Engineer: The target is the ATP-cone domain of the transcriptional repressor NrdR from Oceanobacillus iheyensis: LIVVKKDGVRQEFSREKLMRGLIRACEKRPVALETIESIALEVEKKLRNAGNPEVSSNSIGEMVMELLSKVDEVSYVRFASVYRQFKDITV

The starting antibody Fv, numbered sequentially along each chain, is: VH: EVQLVESGGGLVQPGGSLRLSCAASGFSFTFSTLNWVRQAPGKGLEWVGEIDIKSNDYTTHYAESVKGRFTISRDDSKNSLYLQMNSLKTEDTAVYYCAREYIEISSGGHASLISGPWGQGTTVTVSS VL: DIVMTQTPLSLSVTPGQPASISCKSSQSLDSFVGFSELNWVLQKPGQSPQRLIYEASNRDSGVPDRFSGSGSGTDFTLKISRVEAEDVGVYYCMQDEDLKTFGQGTKLEIK

Computed backbone of the complex, before any changes:
Amino acid sequence: LIVVKKDGVRQEFSREKLMRGLIRACEKRPVALETIESIALEVEKKLRNAGNPEVSSNSIGEMVMELLSKVDEVSYVRFASVYRQFKDITV
Amino acid sequence: EVQLVESGGGLVQPGGSLRLSCAASGFSFTFSTLNWVRQAPGKGLEWVGEIDIKSNDYTTHYAESVKGRFTISRDDSKNSLYLQMNSLKTEDTAVYYCAREYIEISSGGHASLISGPWGQGTTVTVSS
Amino acid sequence: DIVMTQTPLSLSVTPGQPASISCKSSQSLDSFVGFSELNWVLQKPGQSPQRLIYEASNRDSGVPDRFSGSGSGTDFTLKISRVEAEDVGVYYCMQDEDLKTFGQGTKLEIK
Repeated sequence: LIVVKKDGVRQEFSREKLMRGLIRACEKRPVALETIESIALEVEKKLRNAGNPEVSSNSIGEMVMELLSKVDEVSYVRFASVYRQFKDITV
Repeated sequence: EVQLVESGGGLVQPGGSLRLSCAASGFSFTFSTLNWVRQAPGKGLEWVGEIDIKSNDYTTHYAESVKGRFTISRDDSKNSLYLQMNSLKTEDTAVYYCAREYIEISSGGHASLISGPWGQGTTVTVSS
Repeated sequence: DIVMTQTPLSLSVTPGQPASISCKSSQSLDSFVGFSELNWVLQKPGQSPQRLIYEASNRDSGVPDRFSGSGSGTDFTLKISRVEAEDVGVYYCMQDEDLKTFGQGTKLEIK
């Protein structure tokens, strides 16, 4: 399963990178690790079941945002802001 | 107190083998992605390889310079990381560090990612 | 491999003055989930390396707020607003988007 990034670069799908992104989006939020793992597995399952050997990072991002919005709205906003590459996020 | 202690370094001839160990304490080793990084004398840092956590199938990756010669393993029951180095070359001479990325789980089950510290390093010298 | 290029390779700074280090990558470090996989690592003299910044701009616990990171894609910057004597050492950028690679290092010295 190959991911095509926004800049056209192809790389293998990495559950590790998806998990890292989810953990970072959910940092200090009331979202259990088990829930984060289930989101990552559901995304991977949907992508592999679609049967396409290549997927866009946009498709992955939209799946993640849909699942996160049902779990924790703050985590969803954090992920969406990074995923859509908002500039100058200062904390 | 979080500690990572490397051991097993020494003097070895080219073509020889060594096994490095990294003993960990003070953190959840099971939820840590672990890395070996080396530094040749007077040089910068070079990543050697990594081993992931159980939920990611303990997947390993290696720098091209060591692929096929080095093997990373871990024993979660002993809080230990290992680097088996075979077919050693003089360019493998370095201080070897182990390092972690750690998933902290709070009492409420909430995950966060933290890093460090690195170990103090163990010296490998490959010389005839 | 993604090549990491740091500039400058050496800095001499008067205490209390700012310092800035640039890091450029040969490919975008934005992961397929959108985070920039860029880290800053400091090795103080005679010590093991320590990570200061992850995901381009997030300080690790215990890192003073005079350290700040910025950038995305291929261009990243580490700034120290007021250099102190204990900041001496070699600063590395390191990408973990595709395997891991370090920049050459930037040696920071006190003038």

Analyst: All structures and binding effects here are model predictions, and experiments might show something different.

Engineer: The first mutant is VH G109F, in CDR-H3, where the glycine only grazes target Val31, Ala32 and Leu33. What does a ring do there?

Analyst: It is predicted to be neutral, so the start remains the running best. VH Phe109 merely skims target Arg29, Val31 and Ala32, apparently finding nowhere to bury itself.

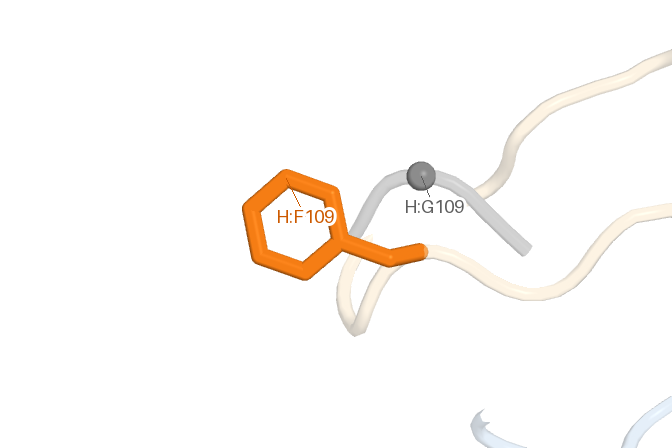
VH G109F, with the old residue in gray and the new in orange; target residues, blue in close-ups, are too distant to appear here. Only one of the repeated predictions is pictured each time, with dashes for its possible hydrogen bonds; the text goes by what most predictions agree on, which may be fewer bonds.

Engineer: What about VH G109M, a flexible side chain at that same lightly touching position?

Analyst: Computed binding stays about level, and glycine is kept. VH Met109 rests against target Pro30, while VH His110 gives up Pro30 for target Lys28. The methionine may just redistribute contacts along this target loop.

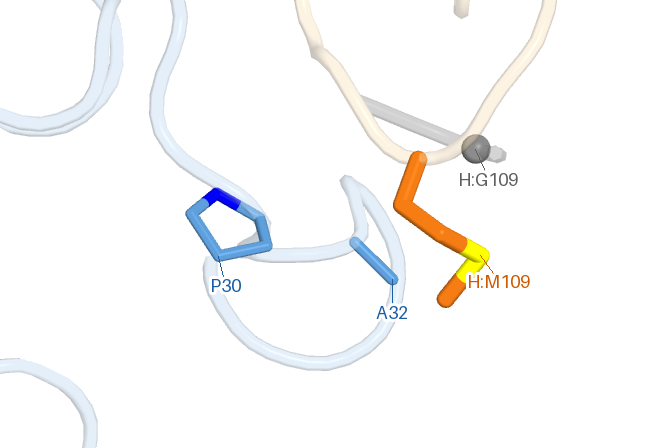
VH G109M beside target Pro30 and Ala32.

Engineer: Take VL F32N with VL E37Y, both in CDR-L1. The phenylalanine lies against target Val3, Phe13, Ser14, Lys17, Leu18 and Ile60, and the glutamate forms salt bridges with target Arg20 and Arg24.

Analyst: That mutant ranks far worse and is dropped. It cannot be placed reliably on the target, so its contacts are unknown. Losing a buried ring or a complementary charge could each be costly, but their shares cannot be separated here.

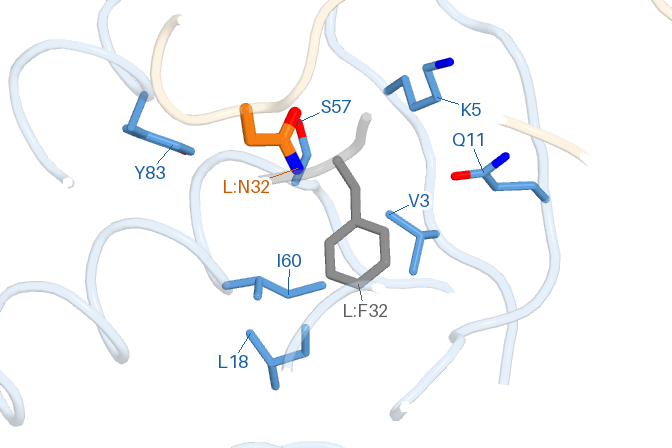
VL F32N, overlaid on the earlier design's pose, with target residues including Val3, Leu18 and Ile60.

Engineer: VL Phe35, also in CDR-L1, contacts Gly21, Phe79 and Val82 on the target's helices. How does VL F35L fare?

Analyst: Computed binding goes up, making this the running best. VL Leu35 leans on target Arg20 in place of the ring's former partners. A smaller hydrophobic side chain may fit more easily, though the contacts alone don't explain the gain.

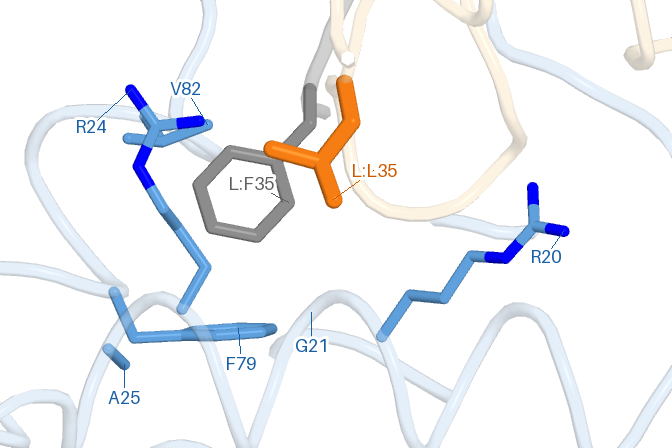
VL F35L among target Arg20, Gly21, Phe79 and Val82.

Engineer: With VL Leu35 in place, VL Phe32 touches target Val3, Lys5, Phe13, Lys17, Leu18 and Ile60. What happens with VL F32M?

Analyst: The replacement is predicted to diminish binding, so phenylalanine stays. The mutant's pose is uncertain. Methionine is hydrophobic too, which suggests that this largely nonpolar patch also favors the breadth and rigidity of a ring.

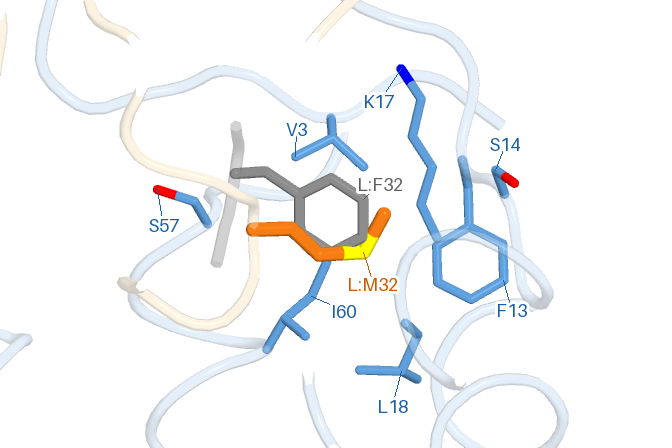
VL F32M with target Val3, Phe13, Lys17, Leu18 and Ile60.

Engineer: VL E97K reverses a charge in CDR-L3. The glutamate pairs with target Lys5 and Lys17, hydrogen-bonds to target Gln11, and has a backbone hydrogen bond with Lys17.

Analyst: Computed binding goes down sharply, and the running best stands. No dependable bound arrangement emerges. A lysine between the target's lysines would probably turn attraction into repulsion.

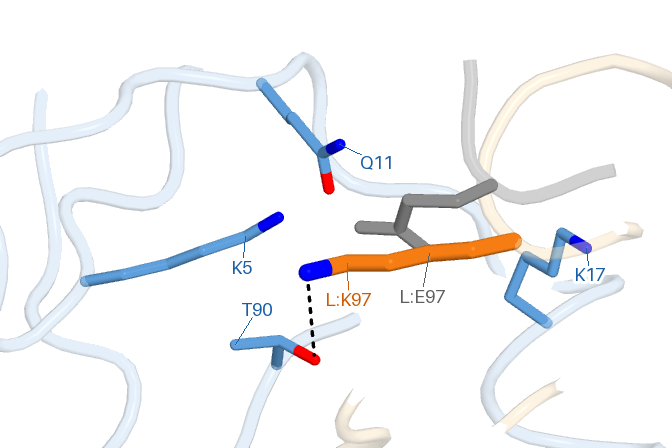
VL E97K near target Lys5, Gln11 and Lys17.

Engineer: And VL S28I? That CDR-L1 serine makes only glancing contact with target Lys5 and Asp7.

Analyst: It ranks about the same and is not carried forward. VL Ile28 does settle against target Asp7, but a hydrocarbon side chain presumably gains little from a charged loop residue.

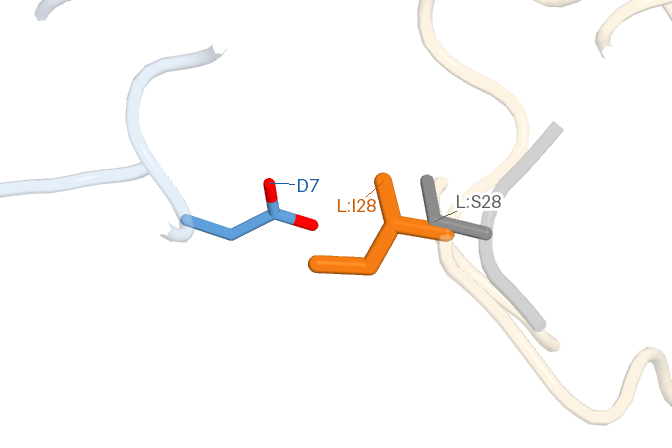
VL S28I next to target Asp7.

Engineer: In CDR-L2, VL Glu55 forms a salt bridge with target Arg24. What is the effect of VL E55T?

Analyst: It is predicted to be deleterious, so glutamate is retained. VL Thr55 still touches target Arg24 but cannot pair with its charge. VH Glu101 picks up a salt bridge to that arginine, while VL Val33 loses target Leu18 and VL Leu35 loses target Arg20. The substitute pairing seems not to cover the losses.

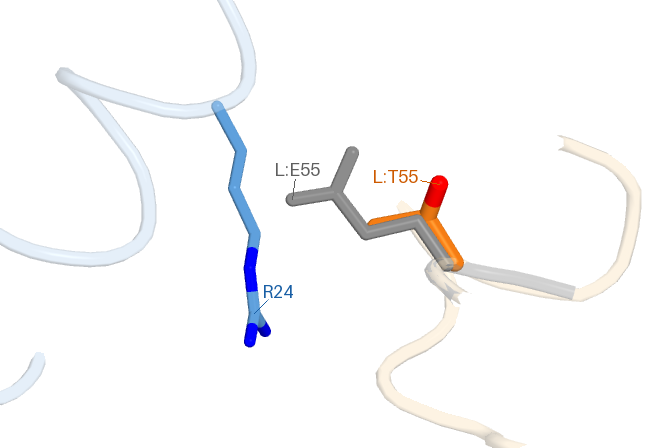
VL E55T at target Arg24, with the earlier binder overlaid on the new pose.

Engineer: Suppose VL E55W comes together with VL E97H. The first glutamate pairs with target Arg24, and the second engages target Lys5, Gln11 and Lys17.

Analyst: The pair ranks far worse and is set aside. Its position on the target is unresolved. Removing acids that face basic residues is the likely cause, consistent with the single replacements at both sites, although added bulk may also matter.

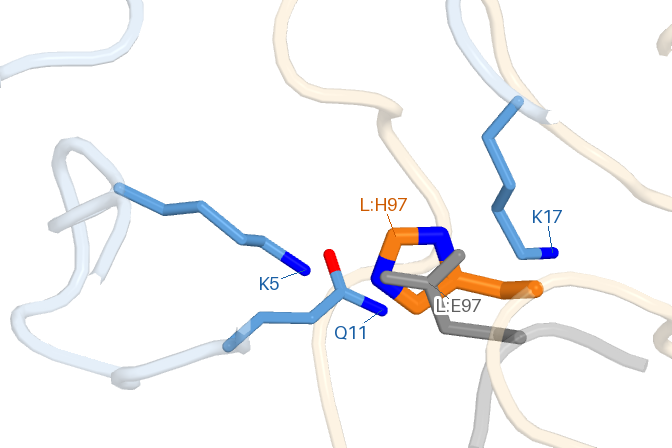
VL E97H with target Lys5, Gln11 and Lys17.

Engineer: Over in CDR-H2, VH Ser55 just brushes target Arg15. How does VH S55F compare?

Analyst: It is predicted to boost binding greatly and becomes the running best. VH Phe55 nestles against target Arg15, Met19, Glu37 and Leu41, with a backbone hydrogen bond to Arg15. The ring probably covers nonpolar helical surface that serine cannot reach. Other contacts form too: VH Asp57 makes a salt bridge with target Arg15, VH Asn56 meets target Glu16, and VH Phe31 meets target Leu33.

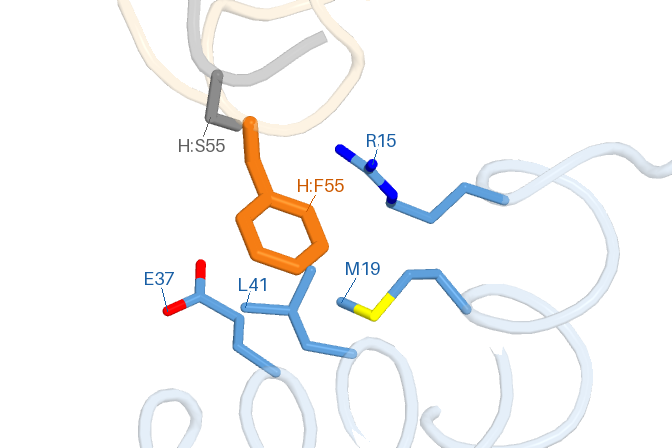
VH S55F with target Arg15, Met19, Glu37 and Leu41, the earlier binder overlaid on the new pose.

Engineer: On that background come VL D30V and VL S36T, in CDR-L1. The aspartate has a backbone hydrogen bond to target Lys5, and the serine has no lasting target contact.

Analyst: Together they are predicted to be beneficial, and both join the running best. VL Val30 keeps the backbone bond, and VL Thr36 still has no regular partner on the target. VL Val33 gains contact with target Gly21, while VL Asp96 loses a backbone bond to target Lys17. These beta-branched side chains might steady the loop, but the contacts give no clear explanation, and neither replacement can be credited alone.

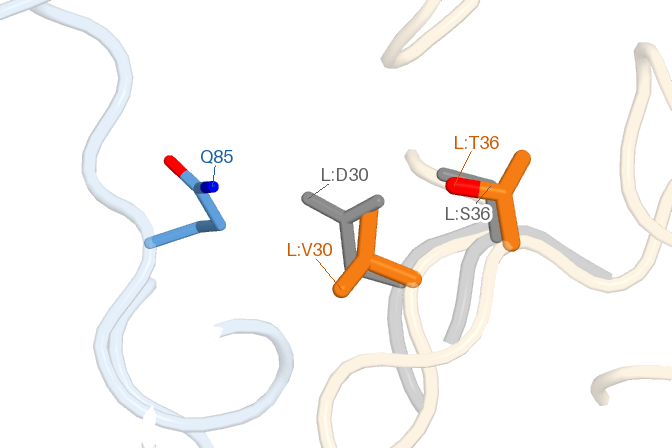
VL D30V and VL S36T, shown with target Gln85.

Engineer: Now consider VH F55S with VL F32W. The VH ring sits on target Arg15, Met19, Glu37 and Leu41, and the VL ring on the patch around target Phe13, Leu18 and Ile60.

Analyst: Computed binding goes down steeply, so both phenylalanines stay. VH Ser55 keeps the backbone bond and hydrogen-bonds to target Glu37, but the ring's packing is gone. VL Trp32 touches the same residues as its predecessor, though VL Val33 loses target Phe79. Undoing VH S55F could account for the drop, given its earlier effect, which leaves tryptophan's own influence unknown.

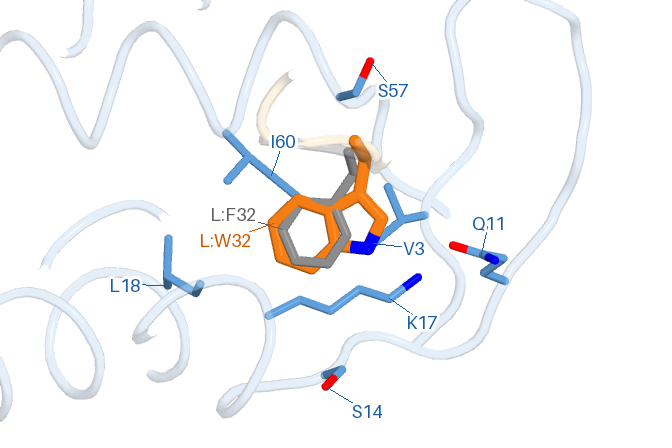
VL F32W amid target Val3, Ser14, Lys17, Leu18 and Ile60.

Engineer: VH Ile105, in CDR-H3, rests on target Leu33. What does VH I105M do?

Analyst: The ranking hardly moves, and isoleucine remains. VH Met105 reaches the same leucine, while VH His110 loses target Pro30. Either hydrophobic side chain appears adequate here.

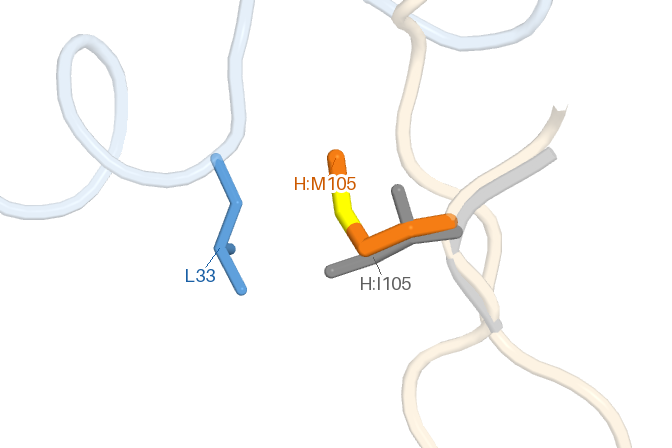
VH I105M beside target Leu33.

Engineer: What about VH F55V alone, putting a branched side chain where the ring meets target Arg15, Met19, Glu37 and Leu41?

Analyst: This mutant ranks worse than the running best and is not kept. The backbone bond to target Arg15 survives, but the side-chain packing disappears, as does the contact of VH Phe31 with target Leu33. Valine is probably too short to span the patch.

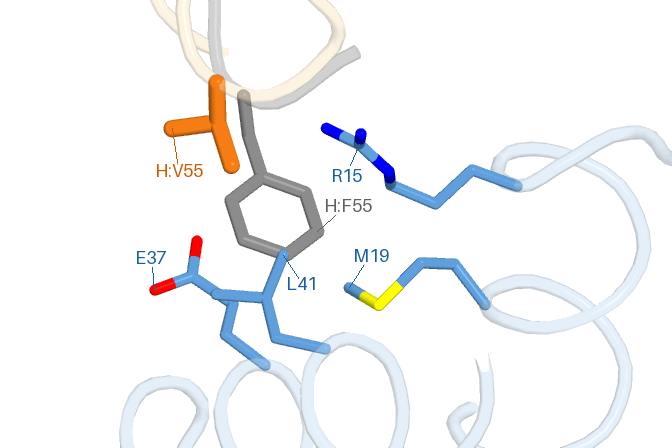
VH F55V facing target Arg15, Met19, Glu37 and Leu41.

Engineer: And VH F55A, with a methyl group in place of the ring on that same patch?

Analyst: Alanine is predicted to diminish binding, so the running best is unchanged. It too holds the backbone bond without the packing, and VH Glu50 and VH Asp52 now lie near the like-charged target Glu16. Since serine, valine and alanine all keep that bond, phenylalanine's advantage most likely comes from its ring.

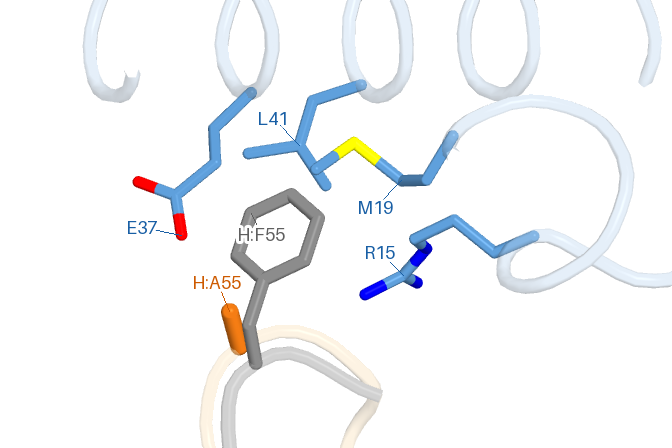
VH F55A opposite target Arg15, Met19, Glu37 and Leu41.

Engineer: Which design ranks highest overall?

Analyst: The one carrying VH S55F with VL D30V, F35L and S36T. It ranks far better than the start, and its interface is predicted with confidence: VH: EVQLVESGGGLVQPGGSLRLSCAASGFSFTFSTLNWVRQAPGKGLEWVGEIDIKFNDYTTHYAESVKGRFTISRDDSKNSLYLQMNSLKTEDTAVYYCAREYIEISSGGHASLISGPWGQGTTVTVSS VL: DIVMTQTPLSLSVTPGQPASISCKSSQSLVSFVGLTELNWVLQKPGQSPQRLIYEASNRDSGVPDRFSGSGSGTDFTLKISRVEAEDVGVYYCMQDEDLKTFGQGTKLEIK

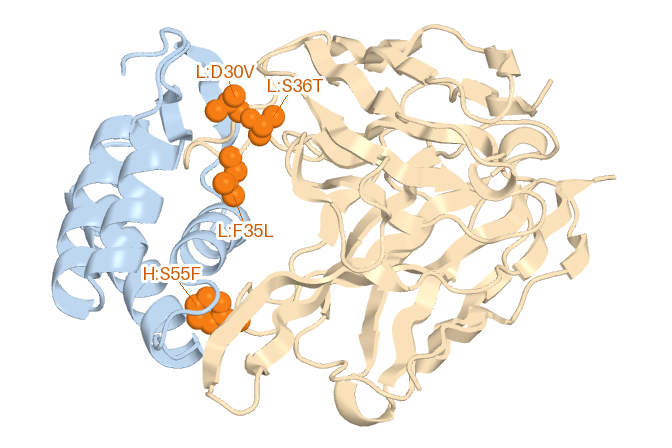
The whole final complex, with the target in pale blue, the binder in pale orange, and side chains that differ from the start as orange spheres.

Engineer: So what does this target want from a binder?

Analyst: The predictions favor phenylalanine on two patches: at VH 55, against target Met19 and Leu41, and at VL 32, against target Phe13, Leu18 and Ile60. They also favor acids facing the target's basic residues, with VL Glu97 at target Lys5 and Lys17, and VL Glu55 at target Arg24. VL Glu37, paired with target Arg20, fits that pattern, though it is never replaced alone.

In CDR-L1, leucine is preferred to phenylalanine at VL 35, and VL Val30 and VL Thr36 are favored as a pair. Extra hydrophobic bulk at VH 109 or VL 28, or methionine at VH 105, makes little computed difference. The predictions argue against shrinking the ring at VH 55, exchanging the one at VL 32 for a flexible chain, and removing or reversing the negative charges at VL 55 and VL 97.